# Nanobody variants against an Apibacter polyketide cyclase / dehydrase and lipid transport protein

Target sequence: MNIKGEKILVNKSAEDIYTLASQPSEFKKFMPENIDKFDADEDGFVFALKGMPEIALKMKERIPFSKIILSSAKETLNFDLSLLIEKMTENSCEVQFTFDGKFNMFISAMVEKPLKNLIQSLTEGITKIS

Starting nanobody, numbered sequentially like the target: QVQLQESGGGLVQPGGSLRLSCAASGFIFILWPMSWVRQAPGEGREWVSSIDALTDITYYADSVKGRFTIARDNVKNTLYLLMDSLKSDDTAVYYCARSNDVHDRFRYDYWGQGTQVTVSS

Here is the predicted structure of the unmutated complex.
């Protein structure tokens, strides 16, 4: 399954967004208001939206100023959460969250709506970085 | 509102079998690890088995491994415990419980009321 969030213009440089997103502890700044838990170490973080289960992520790949890929910290799950960054001006960039998961059709159908809501919440959180 | 309701307990002879059910509501069932926990009279609670969110990977206490099977129906939002080759030591109240971590055998945020299983000759 693949979910693409809305592309959002942010009034920060691609370098600034990349620097924040490449550090697990700084990812808290992207979190929406309805967060119940956020806890980070040097390798990744765990968070929970209110009323939702915990999600544990680890840094998988950093492509400077362009892309951050987080994967599930739980080895039994196969999904990636990516932040795509595109420079627009020296002081602005366009960002997009994407989710890619290796789920069968039944699981995909059951989790699609909650995952779309999660991606929307993260997108809203990043728009508040200024 | 999260609700968990166990059923299927009863009296059975040693070597017998039972199937426990737990009806779940008020949450997105497939997203949460679920467990069976039992409590014998005068004893603390003992973890029996867990099934993980999304993947349905299962884990068992050594005392029940090979005899008990945990399963879930994500369409009917029902958790099961199939118990075979029952022993007197299996006599307990069996609880359905929800957790955040399938490997955490102690912390559960919601519990059912329990169903009595009695194994006696």
């Amino acid at each position: 399954m693949n979910i693409k969030g809305e592309k959002i213009l942010v009034n920060k440089s691609a370098e600034d967004i990349y620097t924040l997103a490449s550090q697990p502890s700084e990812f808290k700044k992207f979190m929406p208001e309805n967060i119940d838990k956020f806890d980070a170490d040097e390798d990744g973080f765990v968070f929970a939206l209110k009323g939702m289960p915990e999600i544990a992520l680890k840094m998988k790949e950093r492509i400077p100023f362009s892309k951050i890929i987080l994967s599930s910290a739980k080895e039994t799950l196969n999904f990636d959460l990516s932040l795509l960054i595109e420079k627009m001006t020296e002081n602005s960039c366009e960002v997009q969250f994407t989710f890619d998961g290796k789920f069968n059709m039944f699981i995909s159908a059951m989790v699609e709506k909650p995952l779309k809501n999660l991606i929307q919440s993260l997108t809203e959180g990043i728009t508040k970085i200024s | 509102q999260v609700q968990l309701q166990e059923s299927g307990g009863g009296l059975v002879q040693p070597g017998g079998s039972l199937r426990l059910s737990c009806a779940a509501s008020g949450f997105i069932f497939i997203l949460w690890p679920m467990s069976w926990v039992r409590q014998a009279p005068g004893e603390g609670r003992e973890w029996v088995s867990s099934i993980d969110a999304l993947t349905d990977i299962t884990y068992y206490a050594d005392s029940v491994k090979g005899r008990f099977t945990i399963a879930r129906d994500n369409v009917k939002n029902t958790l099961y415990l199939l118990m075979d080759s029952l022993k007197s030591d299996d006599t307990a109240v069996y609880y359905c419980a929800r957790s955040n971590d399938v490997h955490d055998r102690f912390r559960y945020d919601y519990w059912g009321q329990g169903t009595q299983v009695t194994v006696s000759s």

All structures and binding effects described here are computed predictions rather than measurements.

## The three binding loops

The starting nanobody is the initial reference. The first design carries I57→M in CDR2, where isoleucine rests against target T76. Predicted affinity is lower. The variant cannot be placed reliably on the target, so the cause remains open.

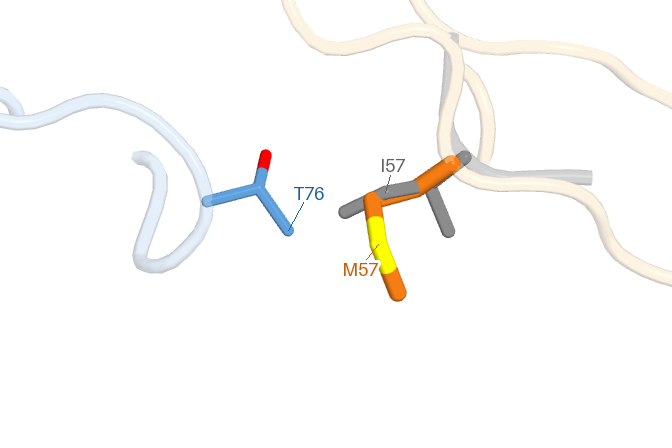
I57→M beside target T76, with the old side chain gray, the new one orange and target residues blue. Here and below, any dashes link polar atoms that lie close in one sampled model; the text goes by what most predictions agree on, which may be fewer bonds.

In CDR1, I28→R and I30→L together replace isoleucines that meet helical target residues, P114 for the first and I107 and M110 for the second. The pair is expected to reduce affinity. No dependable complex emerges; arginine may suit this nonpolar surface poorly, but neither mutation can be blamed individually.

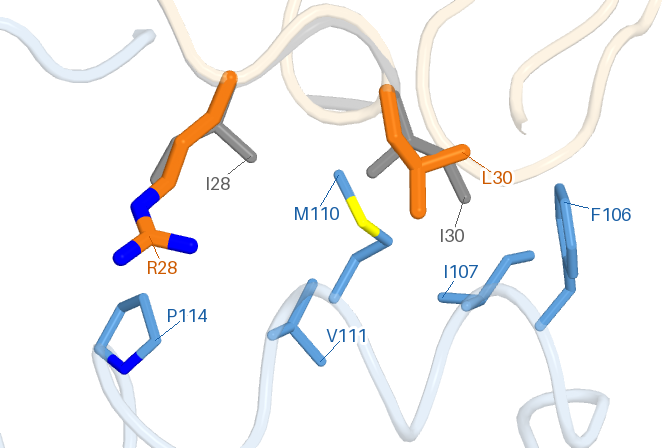
I28→R and I30→L with target F106, I107, M110, V111 and P114.

D101→S removes a CDR3 charge that has no persistent partner on the target. This design comes out behind in the prediction. Its binding geometry is uncertain, and the contacts offer no explanation.

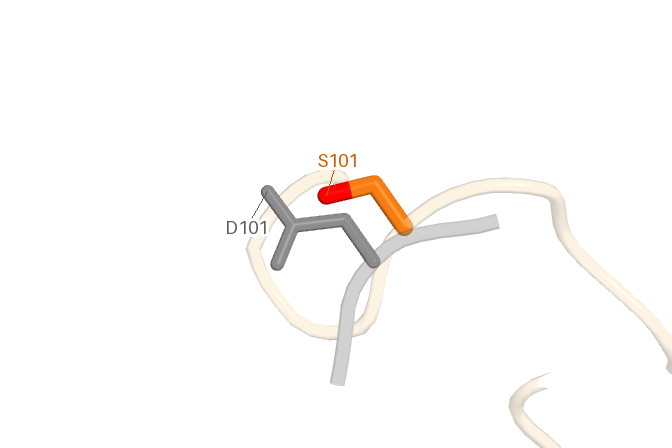
D101→S, with no target residue near enough to draw.

The next design combines I30→V, which shortens the side chain against target I107 and M110, with V102→M, at a CDR3 position lacking steady contact. Predicted affinity is higher, and this becomes the reference. V30 retains only target I107, while M102 reaches target P53, L77 and F79 and forms a backbone-to-backbone hydrogen bond with target E54. Binder N100 trades its packing on E54 for a similar bond, and binder L31 and L54 gain target M52 and F103, respectively. Methionine plausibly covers hydrophobic surface beyond valine's reach, although this comparison does not separate the two mutations.

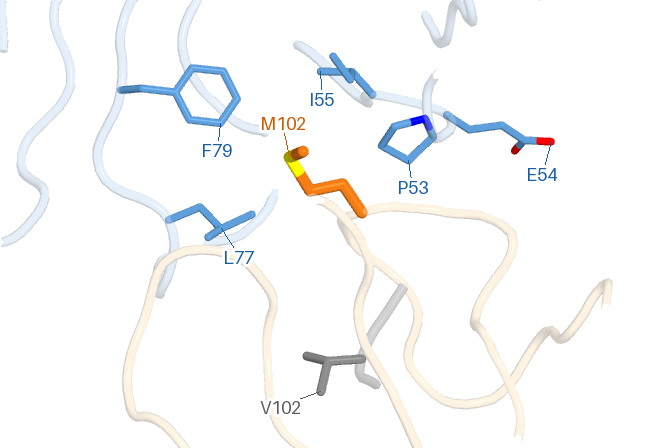
V102→M with target P53, E54, I55, L77 and F79, the old binder superimposed on the new pose.

## CDR2 and the polar contacts of CDR3

L54→R puts a charge in place of the CDR2 leucine lying against target L77 and F103. It is predicted to be strongly deleterious. The model finds no convincing placement, perhaps because these nonpolar neighbours cannot compensate arginine for losing its surrounding water.

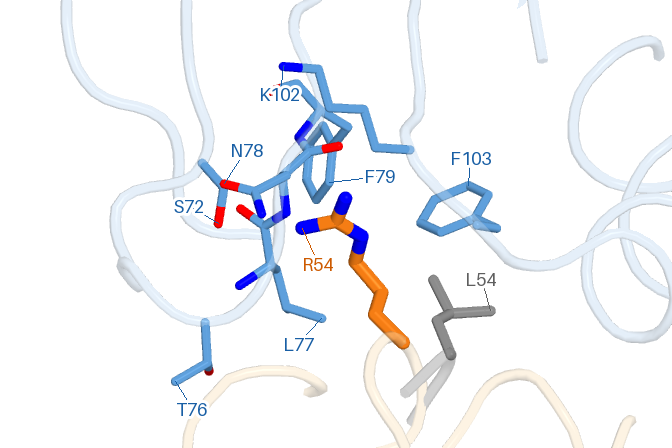
L54→R overlaid on the earlier pose, with target residues including T76, L77, F79 and F103.

D52→Y and R107→Y both exchange charges for aromatic rings. Binder D52 forms a salt bridge with target K74 and a hydrogen bond with T76, while binder R107 pairs with target E54 near the like-charged K37. Predicted affinity is much lower. The resulting complex is uncertain, but tyrosine can sustain neither salt bridge, and either loss could contribute.

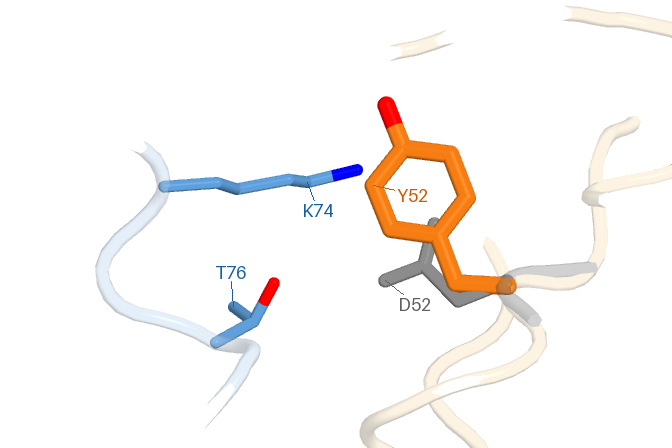
D52→Y overlaid on the earlier pose, beside target K74 and T76.

Another design joins L54→D, at the contact with target L77 and F103, to N100→S, at a residue whose backbone bonds to target E54. It comes out far behind in the prediction and lacks a trustworthy pose. As with arginine, a charge at binder position 54 probably suits the hydrophobic patch poorly, though serine may share responsibility.

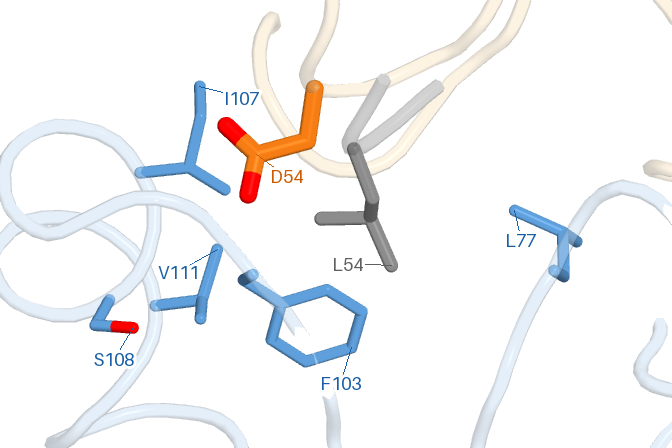
L54→D overlaid on the earlier pose, with target L77, F103, I107, S108 and V111.

## Around target P53 and K74

W32→Y alters the CDR1 aromatic residue that lies against M52 and P53 in a target loop. The mutation is predicted to boost binding and joins I30→V and V102→M in the reference. Y32 keeps the contact with target P53 and hydrogen-bonds to the backbone of G51. Its hydroxyl may supply a polar anchor that outweighs the reduction in ring surface.

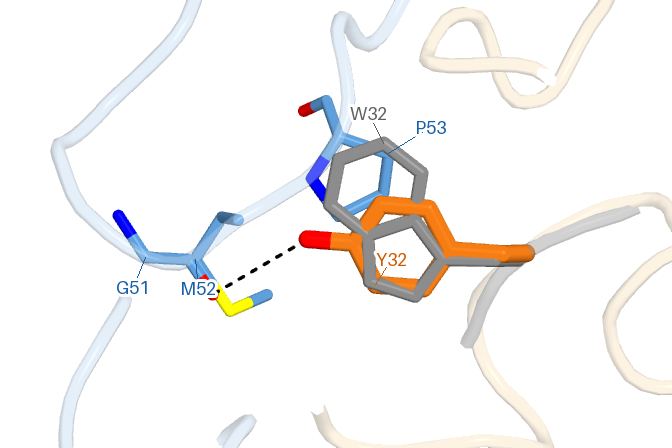
W32→Y beside target G51, M52 and P53.

Y59→E changes a CDR2 residue that only grazes target K74 and T76. It is paired with M102→F, where methionine now contacts target P53, I55 and F79 and bonds to the E54 backbone. Together they are expected to reduce affinity sharply. No reliable arrangement is found; a rigid ring may fit less well than methionine, but the added glutamate could also matter.

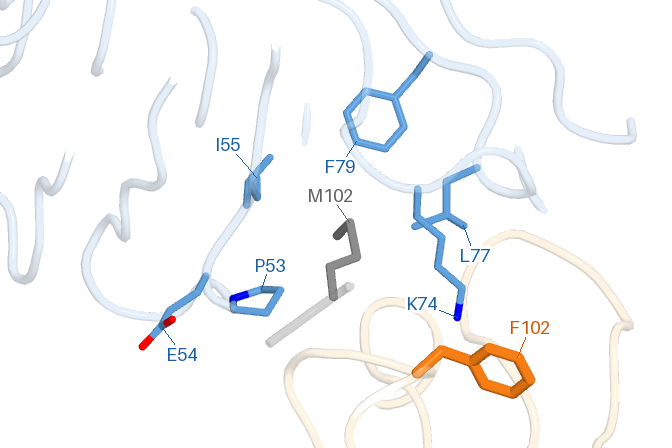
M102→F overlaid on the earlier pose, with target P53, E54, I55, K74, L77 and F79.

D52→E lengthens the acid paired with target K74, while M102→I branches the side chain facing target P53, I55 and F79. The combination is predicted to diminish binding greatly. Yet E52 keeps the salt bridge and adds a hydrogen bond to target T76, and I102 keeps the backbone bond while exchanging target F79 for L77. Binder Y32 loses its bond to target G51. These shifts might reflect a poorer fit, but they do not clearly explain so large an effect.

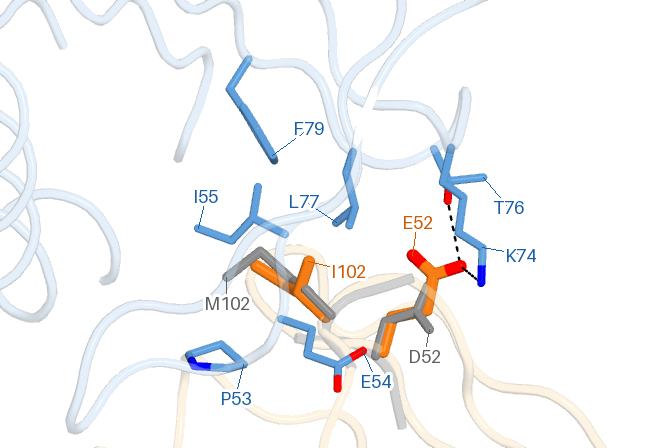
D52→E and M102→I with target P53, E54, I55, K74, T76, L77 and F79.

## The target helix at I107 and the contacts with target E54

V30→Y introduces a large ring where the CDR1 valine touches target I107. Predicted affinity falls steeply. The variant has no well-defined pose, and a plausible reading is that tyrosine is too bulky beside the helix.

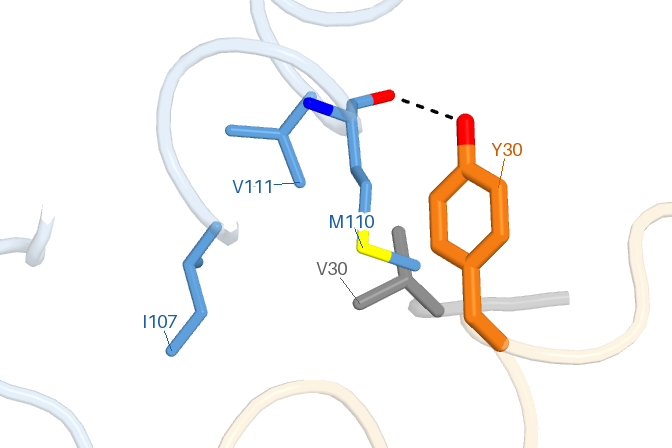
V30→Y with target I107, M110 and V111.

V30→I restores the starting residue at the same contact with target I107. This design comes out behind the reference in the prediction, even though isoleucine regains target M110. The comparison isolates a preference for valine in this background, possibly because even a little extra bulk alters how CDR1 sits.

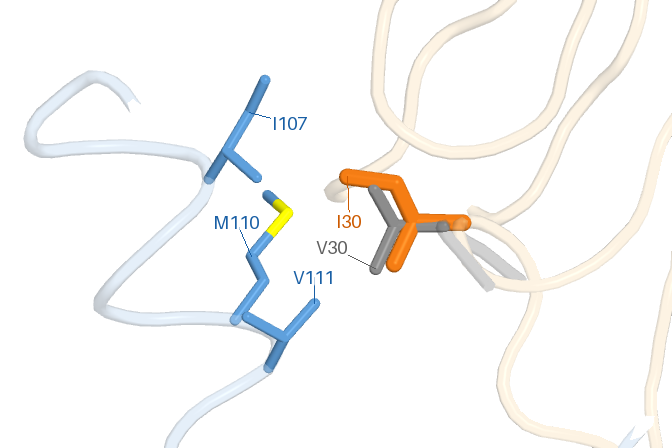
V30→I with target I107, M110 and V111.

In CDR3, R107→H replaces the arginine that bridges to target E54 and lies near target K37. The change is predicted to be deleterious. Histidine, shorter and mostly uncharged, makes no lasting contact, suggesting that the salt bridge is worth more than any repulsion from the lysine costs.

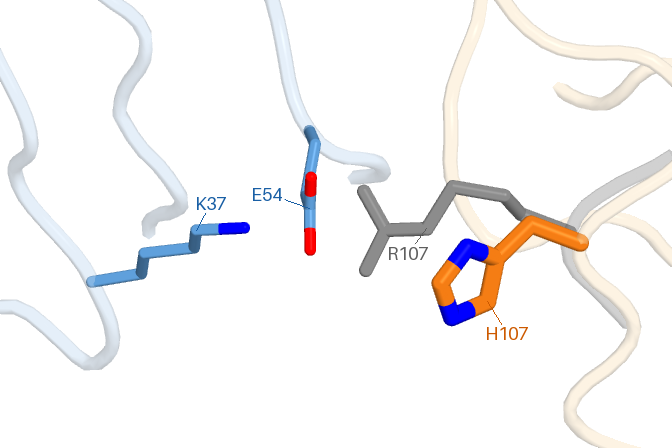
R107→H with target K37 and E54.

V30→A trims the side chain touching target I107, and the accompanying N100→V changes a residue bonded to the backbone of target E54. A large reduction in affinity is expected. With no dependable structure, either lost packing at the helix or a distorted CDR3 backbone could be responsible.

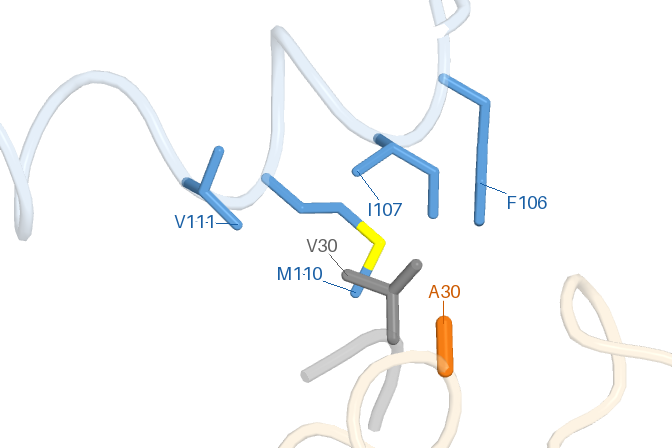
V30→A with target F106, I107, M110 and V111.

## CDR1 and CDR3 along the target loop from G51 to E54

L31→V shortens a CDR1 leucine that spans target M52, P53 and V111. The design falls far behind in the prediction. Valine retains only P53, and binder R105 is no longer close to the like-charged target K74. Any relief of repulsion seems insufficient to offset the loss of leucine's reach between loop and helix.

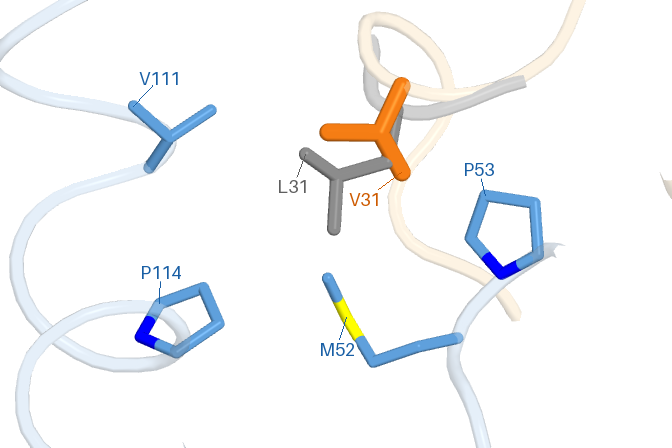
L31→V with target M52, P53, V111 and P114.

M102→Y substitutes a polar aromatic side chain for the methionine resting on target P53, I55 and F79. It is predicted to diminish binding severely. Tyrosine instead meets target V46 and A56, with a backbone hydrogen bond to E54 and a bond to the A73 backbone. Meanwhile, binder N100 loses its bond to target E54, and binder D101 and H103 lose their packing on target E54 and I55, respectively. The ring apparently cannot occupy methionine's site and disturbs the neighbouring CDR3 residues.

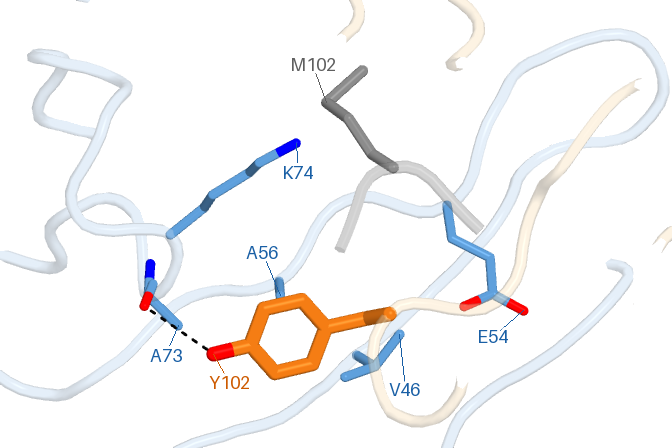
M102→Y with target V46, E54, A56, A73 and K74, the old binder superimposed on the new pose.

D101→S is now made in a reference whose aspartate presses against target E54, bringing negative charges together. The mutation is expected to enhance affinity and is retained. Serine only brushes target P53 and E54, so relief of repulsion is the likely benefit. The starting nanobody has no such steady contact to relieve, which may be why the same mutation fares differently there.

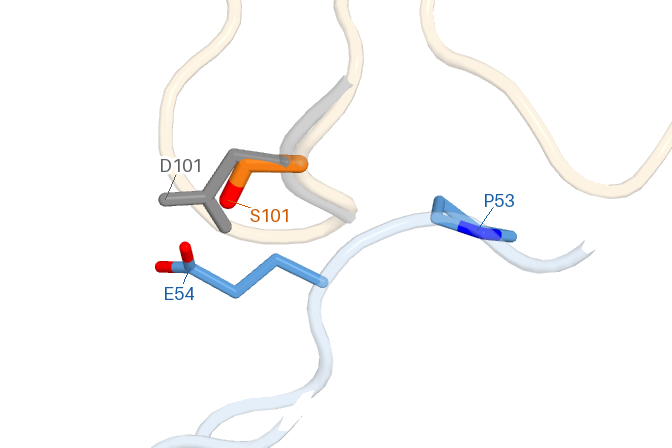
D101→S beside target P53 and E54.

## The assembled interface

The best design overall carries I30→V, W32→Y, D101→S and V102→M. Its predicted affinity is far higher than that of the starting nanobody, and its interface is modelled with moderate confidence.

Final sequence: QVQLQESGGGLVQPGGSLRLSCAASGFIFVLYPMSWVRQAPGEGREWVSSIDALTDITYYADSVKGRFTIARDNVKNTLYLLMDSLKSDDTAVYYCARSNSMHDRFRYDYWGQGTQVTVSS

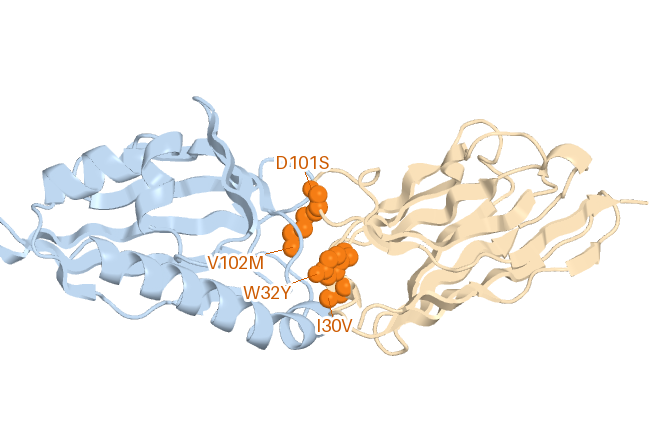
The final complex, with the target pale blue, the binder pale orange and side chains that differ from the start as orange spheres.

The predictions favor closely sized hydrophobic side chains. In CDR1, this means valine at position 30 against target I107, leucine at 31 reaching from loop to helix, and tyrosine at 32 covering target P53 while bonding to the G51 backbone. Isoleucine is preferred to methionine at binder position 57. Binder L54 suits the patch of target L77, F79 and F103, and a flexible methionine at 102 suits target P53, I55 and F79.

Around this core, the favored design keeps backbone bonds from binder positions 100 and 102 to target E54, a small neutral residue at 101, and an arginine at 107 to pair with that glutamate. It also keeps binder D52 against target K74 and binder I28 against target P114, although these positions, like 100, are varied only in combination. The predictions discourage charge at binder position 54, extra bulk at 30, shortening at 31, aromatic rings at 102 and an acid held against target E54.